Researcher: A phenylalanine on a helix, with charged residues nearby, marks this site on a Companilactobacillus diguanylate cyclase phosphodiesterase domain-containing protein.

The target is: MSLQNIKEFSLLLHQYNIALVIDDVGTGSNTFDNIKFLLPYVDKIKLAMQNLRMENRAEEIPGYIAFWVKQAKKYCLDMVLEGVEDSNDQVLAEKFGIDLQQGYLYGKPSMV

The starting nanobody, numbered sequentially like the target, is: EVQLVESGGGLVQAGGSLRLSCVASGITLEDRYLAWYRQPPGNERDWVATIFEDIPSYADSVKGRFTVSRDNAKNTLYLQMNSLEPEDTATYYCWDFNSNIWGQGTLVTVSS

A model of the two together, with the target as the first chain:
Amino acid sequence: MSLQNIKEFSLLLHQYNIALVIDDVGTGSNTFDNIKFLLPYVDKIKLAMQNLRMENRAEEIPGYIAFWVKQAKKYCLDMVLEGVEDSNDQVLAEKFGIDLQQGYLYGKPSMV
Amino acid sequence: EVQLVESGGGLVQAGGSLRLSCVASGITLEDRYLAWYRQPPGNERDWVATIFEDIPSYADSVKGRFTVSRDNAKNTLYLQMNSLEPEDTATYYCWDFNSNIWGQGTLVTVSS
């Protein structure tokens, strides 16, 4: 799909009030480099913290969140945290200014 | 083609020092989330150190002994390893989170 086609598709979805979401950012094939050209045209990203836990990489979760919070602010994206398990996750979300409701970040990030 | 190439591994006596290098091609390391991991013989890969926005983080087992840094002009990530212990024996890997690309590794052997 060309960049022009992605831009036109995003505008069409916005006319119908439909949010465009990228799942599992930063894991699998959805690396930042692979998806960054899409970020100006999407509304939400989902972070899959459980994928890091299953790979015994829980120590990376704060950095994973910090990276994507920066991107969400830069590209004005809503963030969804998946795999919120306990109060430690809530403390971490509060540290980065994420307003948790079932792992959602509500409100638009400010410009840099 | 994106590549990360580690070098600087070798045999060193306990208490000694080594500096590992990870030279990148096909990408620019500036502003990336970069890490060092290590895989001890017969064990799983463990996180060692991360650098993001020029702020380093370290695993407890290496804190105070290892230093991660980046030279943007040389497009190179470094790991300075001091006060080496036999438990530091491992293959060391450079990792770029933004692309999810790993180097091929460099072997460090610490003899007693």
């Amino acid at each position: 799909m060309s960049l022009q086609n992605i831009k036109e598709f995003s505008l069409l979805l916005h006319q119908y009030n439909i949010a465009l979401v990228i799942d599992d950012v930063g894991t699998g094939s959805n690396t930042f480099d692979n998806i960054k050209f899409l970020l100006p045209y999407v509304d939400k990203i989902k972070l899959a913290m459980q994928n890091l836990r299953m790979e015994n990489r829980a120590e990376e979760i704060p950095g994973y969140i910090a990276f994507w919070v920066k991107q969400a602010k830069k590209y004005c994206l809503d963030m969804v945290l998946e795999g919120v398990e306990d109060s430690n996750d809530q403390v971490l979300a509060e540290k980065f200014g994420i307003d948790l409701q079932q792992g959602y970040l509500y409100g638009k990030p400010s410009m840099v | 083609e994106v590549q990360l190439v580690e070098s600087g591994g070798g045999l060193v006596q306990a208490g000694g020092s080594l500096r590992l290098s990870c030279v990148a091609s096909g990408i620019t390391l500036e502003d990336r989330y970069l890490a060092w991991y290590r895989q001890p013989p017969g064990n799983e890969r463990d996180w060692v150190a991360t650098i993001f926005e020029d702020i380093p983080s370290y695993a407890d087992s290496v804190k105070g002994r290892f230093t991660v840094s980046r030279d943007n002009a040389k497009n190179t990530l470094y790991l300075q390893m001091n006060s080496l212990e036999p438990e530091d024996t491992a293959t060391y890997y450079c990792w770029d989170f933004n692309s999810n690309i790993w180097g091929q590794g460099t072997l460090v052997t610490v003899s007693s």

Modeller: That residue is the target's Phe67, met by the binder's Tyr33, Phe52, Phe97 and Asn98. Every structure and binding outcome here is computed, with nothing measured.

Researcher: Each round makes replacements in the parent sequence, the best binder so far. Is Phe52→Lys + Phe97→Leu predicted to weaken binding?

Modeller: Yes, greatly. In the parent, Phe52 in CDR2 and Phe97 in CDR3 both lie against target Phe67. The variant has no reliable placement, perhaps because both rings are gone.

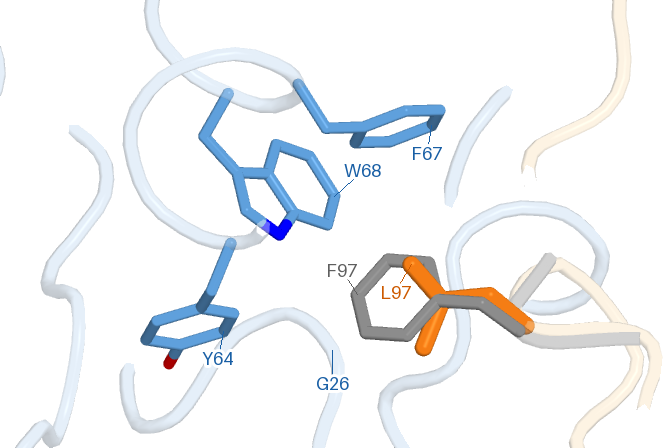
Phe97→Leu overlaid on the parent pose near target Tyr64 and Phe67, with the old side chain gray, the new orange and target residues blue. These views use one predicted model apiece and draw its polar contacts as dashes; only those that persist from model to model count as bonds in the text.

Researcher: Determine whether predicted binding rises after Phe52→Tyr + Asn98→Ser.

Modeller: No, it falls steeply. The parent's Asn98, in CDR3, touches target Phe32 and Phe67 and forms backbone hydrogen bonds with Phe32 and Asp33. The variant's pose is uncertain, and either replacement could be responsible.

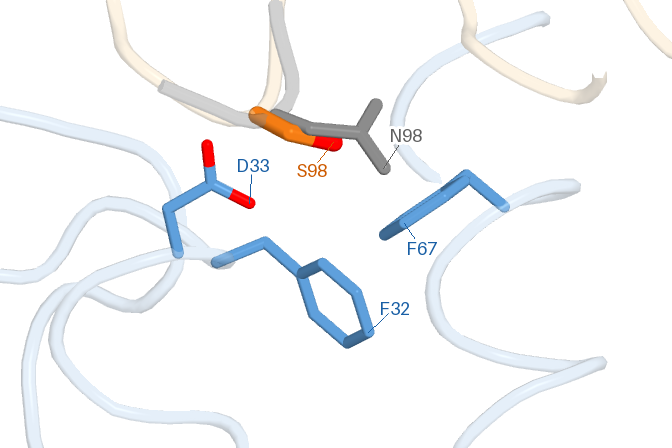
Asn98→Ser beside target Phe32, Asp33 and Phe67.

Researcher: Is Pro56→Thr + Ser99→Glu harmful or helpful to the modelled complex?

Modeller: Helpful, and this becomes the parent. Position 56 in CDR2 makes no lasting contact either way. Ser99 in CDR3 only grazes the target, whereas Glu99 forms a salt bridge with target Lys36, despite sitting near the negative Asp33. The pose also shifts: binder Asp31 pairs with target Lys70, while binder Arg32 loses target Asp33. Neither replacement can take sole credit.

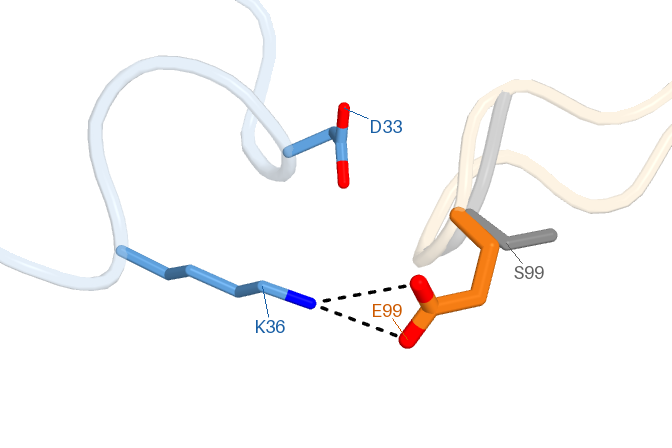
Ser99→Glu near target Asp33 and Lys36, with the old binder overlaid on the new pose.

Researcher: Does Phe52→Ser reduce predicted affinity?

Modeller: Yes, sharply, leaving no trustworthy pose. Phe52 covers target Ala66 and Phe67, and a small polar serine probably cannot shield that hydrophobic patch.

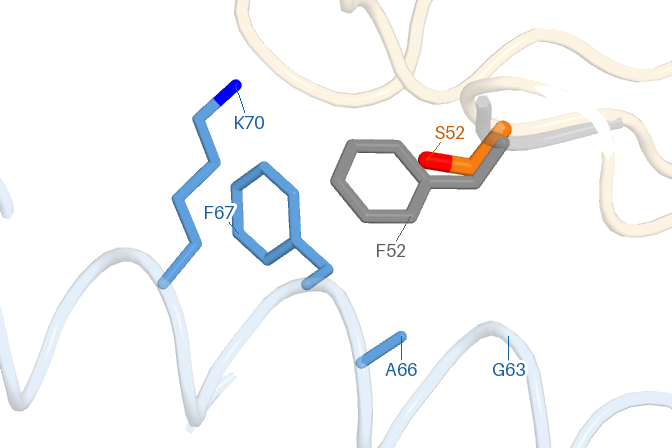
Phe52→Ser overlaid on the parent pose near target Ala66 and Phe67.

Researcher: Claim: Phe52→Tyr + Asn98→Asp and the parent are predicted to bind about equally. True or false?

Modeller: False; the variant does far worse and cannot be placed reliably. Asn98 rests against target Phe67, where a charge may be unwelcome, but Tyr52 again clouds the cause.

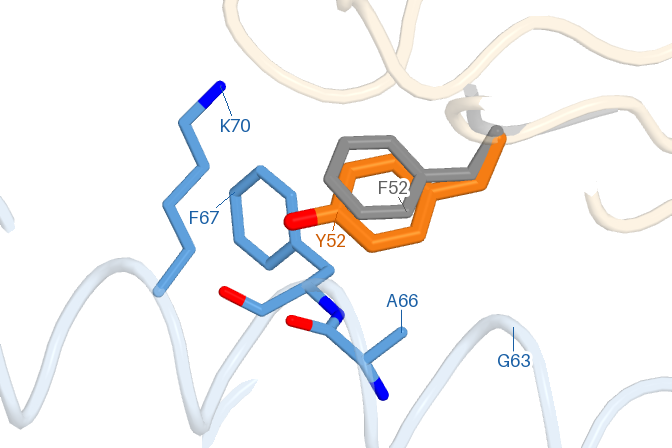
Phe52→Tyr overlaid on the parent pose near target Ala66 and Phe67.

Researcher: How does Phe52→Ser + Tyr58→Gly fare in the predictions?

Modeller: Far worse, with its position unresolved. Tyr58 in CDR2 only brushes target Glu59. Ser52 alone already causes a large loss, so this says little about glycine.

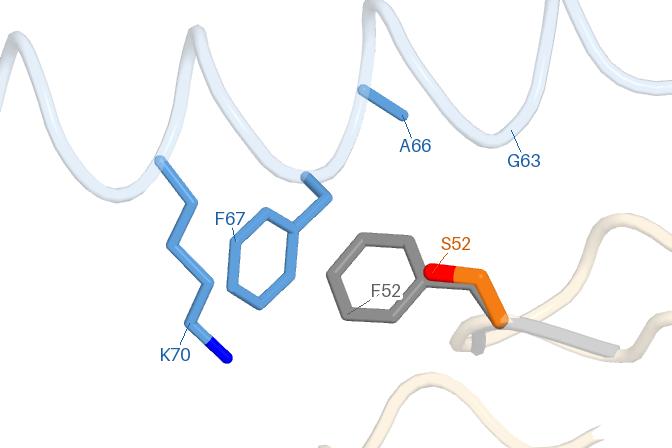
Phe52→Ser overlaid on the parent pose beside target Phe67 and Lys70.

Researcher: Is Ile55→Thr + Tyr58→Arg expected to weaken binding?

Modeller: Yes, severely, and no convincing pose emerges. Ile55 in CDR2 sits against target Pro62, Gly63 and Phe96. Threonine may be too polar there, though arginine could also contribute.

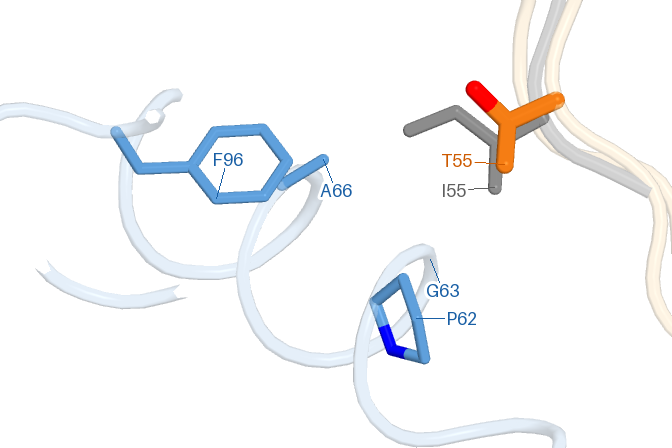
Ile55→Thr overlaid on the parent pose near target Pro62, Gly63 and Phe96.

Researcher: Determine whether computed binding rises after Glu99→Asp.

Modeller: Yes, it rises, and Asp99 is carried forward. Both acids pair with target Lys36 and lie close to Asp33, so the contacts don't explain the gain.

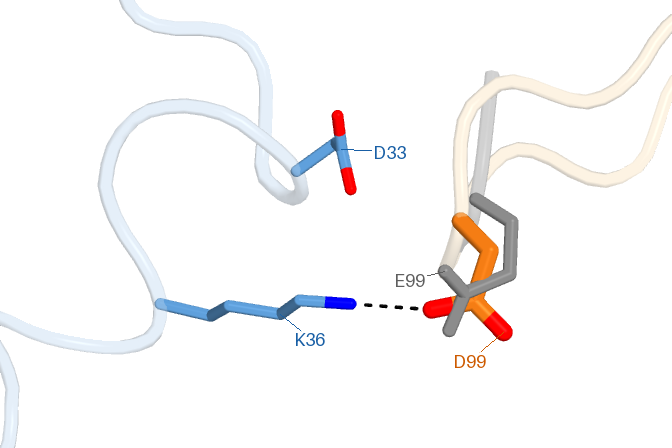
Glu99→Asp beside target Asp33 and Lys36.

Researcher: Is Tyr33→Leu predicted to be harmful or helpful?

Modeller: Helpful, so it joins the parent. This CDR1 position gives up its hydrogen bond to target Glu60 but stays against Tyr64 and Phe67. Binder Asp99 also loses its close approach to target Asp33. A compact hydrophobic side chain may simply fit better here.

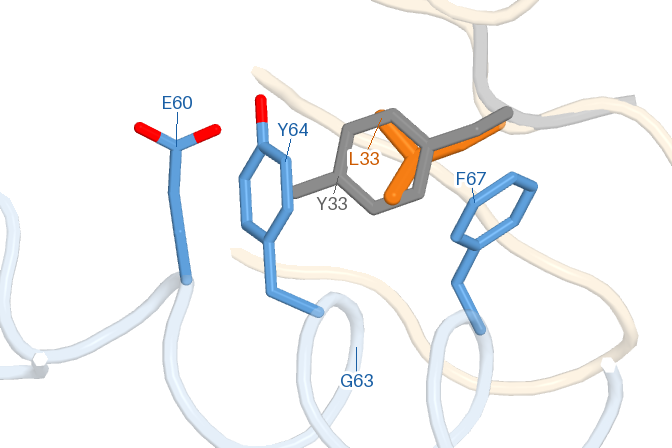
Tyr33→Leu among target Glu60, Tyr64 and Phe67.

Researcher: Does Phe97→Met reduce modelled affinity?

Modeller: No, it stays about level, and the parent stands. Methionine keeps target Tyr64 and Phe67 but loses Gly26, Phe32 and Trp68. A new contact between binder Asn100 and target Asp33 may partly compensate.

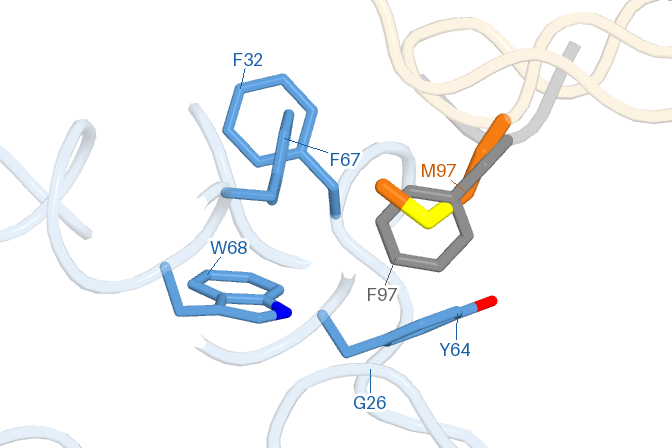
Phe97→Met among target Phe32, Tyr64, Phe67 and Trp68.

Researcher: Claim: Glu53→His leaves predicted binding about the same. True or false?

Modeller: False; it is far worse, without a dependable pose. Glu53 in CDR2 forms a salt bridge with target Lys70, which histidine, lacking the negative charge, presumably cannot replace.

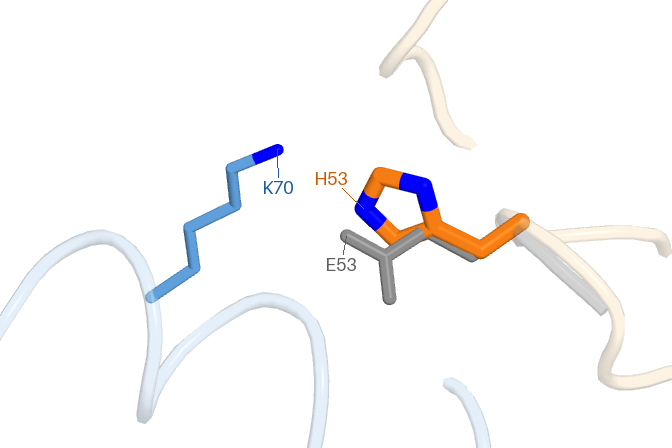
Glu53→His overlaid on the parent pose near target Lys70.

Researcher: How is Trp95→Met predicted to fare against the parent?

Modeller: Worse. Trp95 in CDR3 only skims target Tyr64, and methionine makes no stable contact. Binder Thr50 loses target Glu60 and binder Phe97 loses target Gly26, though other contacts form. The tryptophan may support its neighbours.

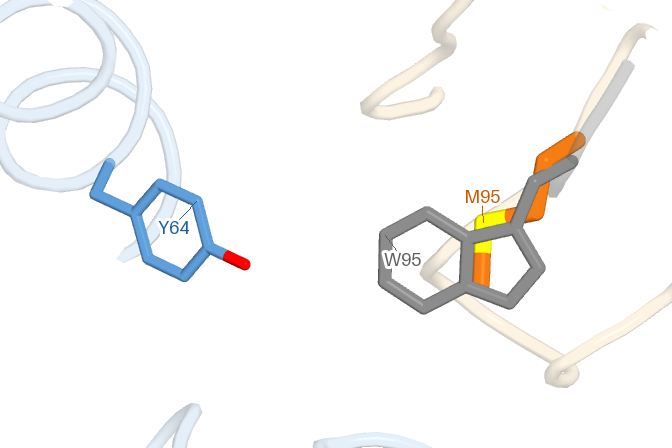
Trp95→Met near target Tyr64.

Researcher: Does Ile55→Phe weaken predicted binding?

Modeller: No, binding looks unaffected, so Ile55 stays. The ring keeps target Pro62 and Gly63 and also reaches Ala66 and Phe96. Other contacts rearrange, including loss of the salt bridge from binder Asp31 to target Lys70, which may offset the extra coverage.

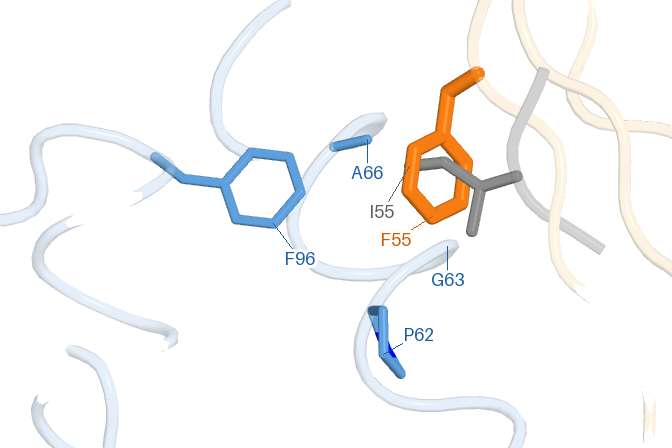
Ile55→Phe beside target Pro62, Gly63, Ala66 and Phe96.

Researcher: Determine whether modelled binding rises after Phe52→Tyr + Phe97→Tyr.

Modeller: Yes, it rises, and both are kept. Tyr52 covers target Ala66 and Phe67 as before. Tyr97 stays among the target's aromatic rings and adds hydrogen bonds to Trp68 and the backbone of Gly26 and Phe32. Those bonds plausibly explain the gain, although neither replacement is isolated. Since Tyr52 is tolerated here, the earlier losses with it may stem from replacing Asn98.

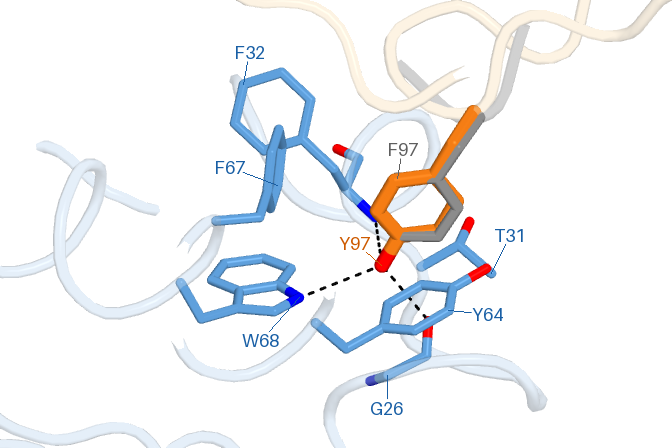
Phe97→Tyr among target Gly26, Phe32, Tyr64, Phe67 and Trp68.

Researcher: Is Ile55→Leu harmful or helpful to the computed complex?

Modeller: Neither; it is roughly neutral and is not kept. Leucine retains target Gly63 and loses Pro62, suggesting that the exact hydrophobic shape matters little.

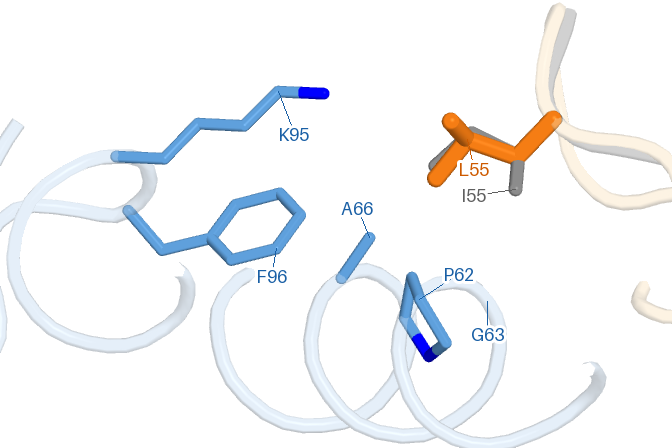
Ile55→Leu near target Pro62 and Gly63.

Researcher: Does Ile55→Leu + Tyr97→Val reduce predicted affinity?

Modeller: Yes, drastically, and the pose becomes unreliable. Leu55 alone is neutral, which points to Val97. Valine is probably too short to fill the space beside target Phe32, Tyr64 and Phe67, and its side chain cannot hydrogen-bond.

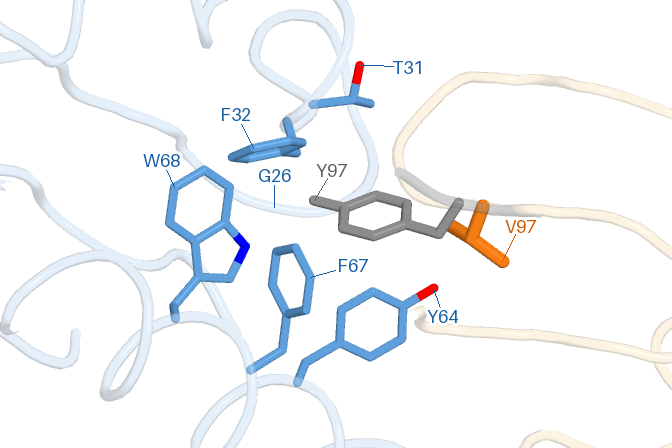
Tyr97→Val overlaid on the parent pose near target Phe32, Tyr64, Phe67 and Trp68.

Researcher: Claim: Tyr58→Lys and the parent are expected to bind about equally. True or false?

Modeller: True, and the parent remains. Tyr58 makes a backbone hydrogen bond to target Glu59, while lysine only grazes that acid and forms no salt bridge. This side chain seems to contribute little.

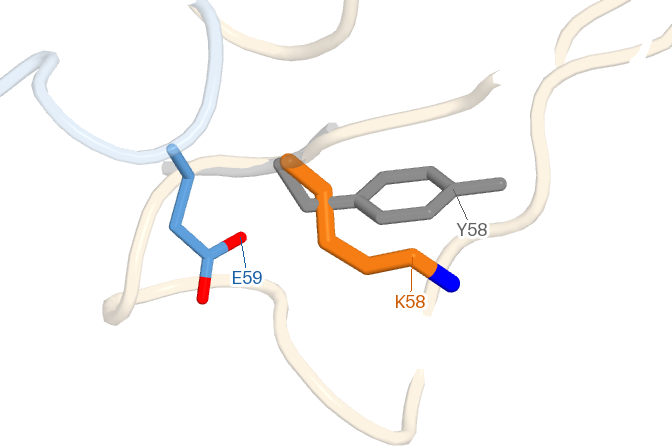
Tyr58→Lys beside target Glu59.

Researcher: How does Ile55→Arg + Ser57→His fare in the predictions?

Modeller: Far worse, with no credible placement. In the parent, Ile55 meets target Pro62 and Gly63, and Ser57 in CDR2 nestles against target Glu59 and Glu60. Charge on the hydrophobic patch or crowding beside the acids could be responsible.

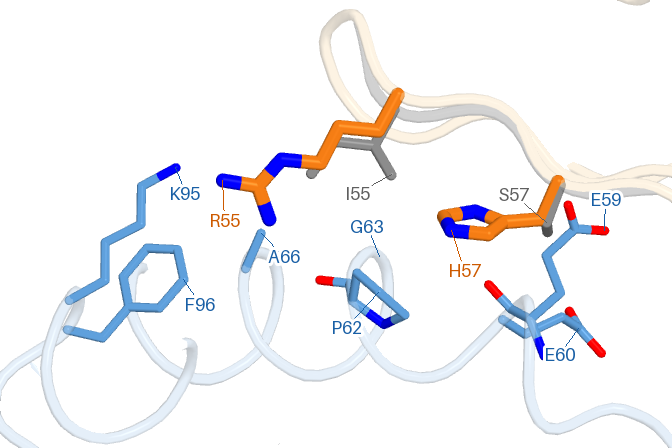
Ile55→Arg + Ser57→His overlaid on the parent pose near target Glu59, Glu60, Pro62 and Gly63.

Researcher: Which design is best overall?

Modeller: The one carrying Tyr33→Leu + Phe52→Tyr + Pro56→Thr + Phe97→Tyr + Ser99→Asp. It is predicted to bind far better than the start, with a confidently modelled interface.

Its sequence is: EVQLVESGGGLVQAGGSLRLSCVASGITLEDRLLAWYRQPPGNERDWVATIYEDITSYADSVKGRFTVSRDNAKNTLYLQMNSLEPEDTATYYCWDYNDNIWGQGTLVTVSS

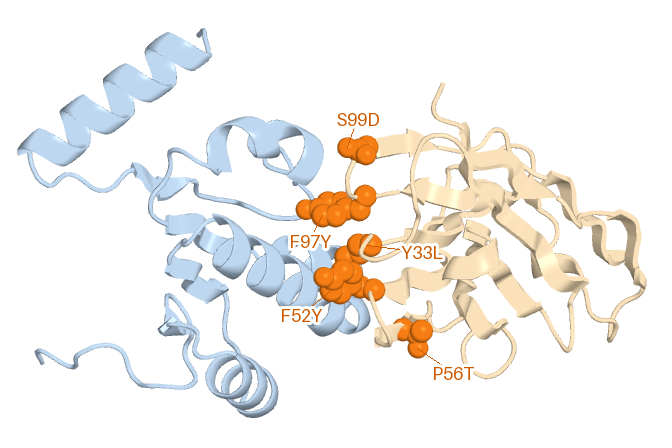
The final complex, with the target pale blue, the binder pale orange and side chains that differ from the start as orange spheres.

Researcher: What does this target want from a binder?

Modeller: The predictions favor surrounding target Phe67 with the binder's Leu33, an aromatic ring at 52, Asn98 and a large side chain at 97. Tyrosine at 97 combines aromatic packing with hydrogen bonds, and methionine matches phenylalanine there. They also favor acids facing the target's lysines, Glu53 for Lys70 and Asp99 for Lys36, along with a hydrophobic residue at 55 and Trp95 retained.

They disfavor serine at 52, histidine at 53, methionine at 95 and valine at 97. Polar or charged residues at 55 and replacements at 57 or 98 also look risky, though that evidence comes only from paired changes.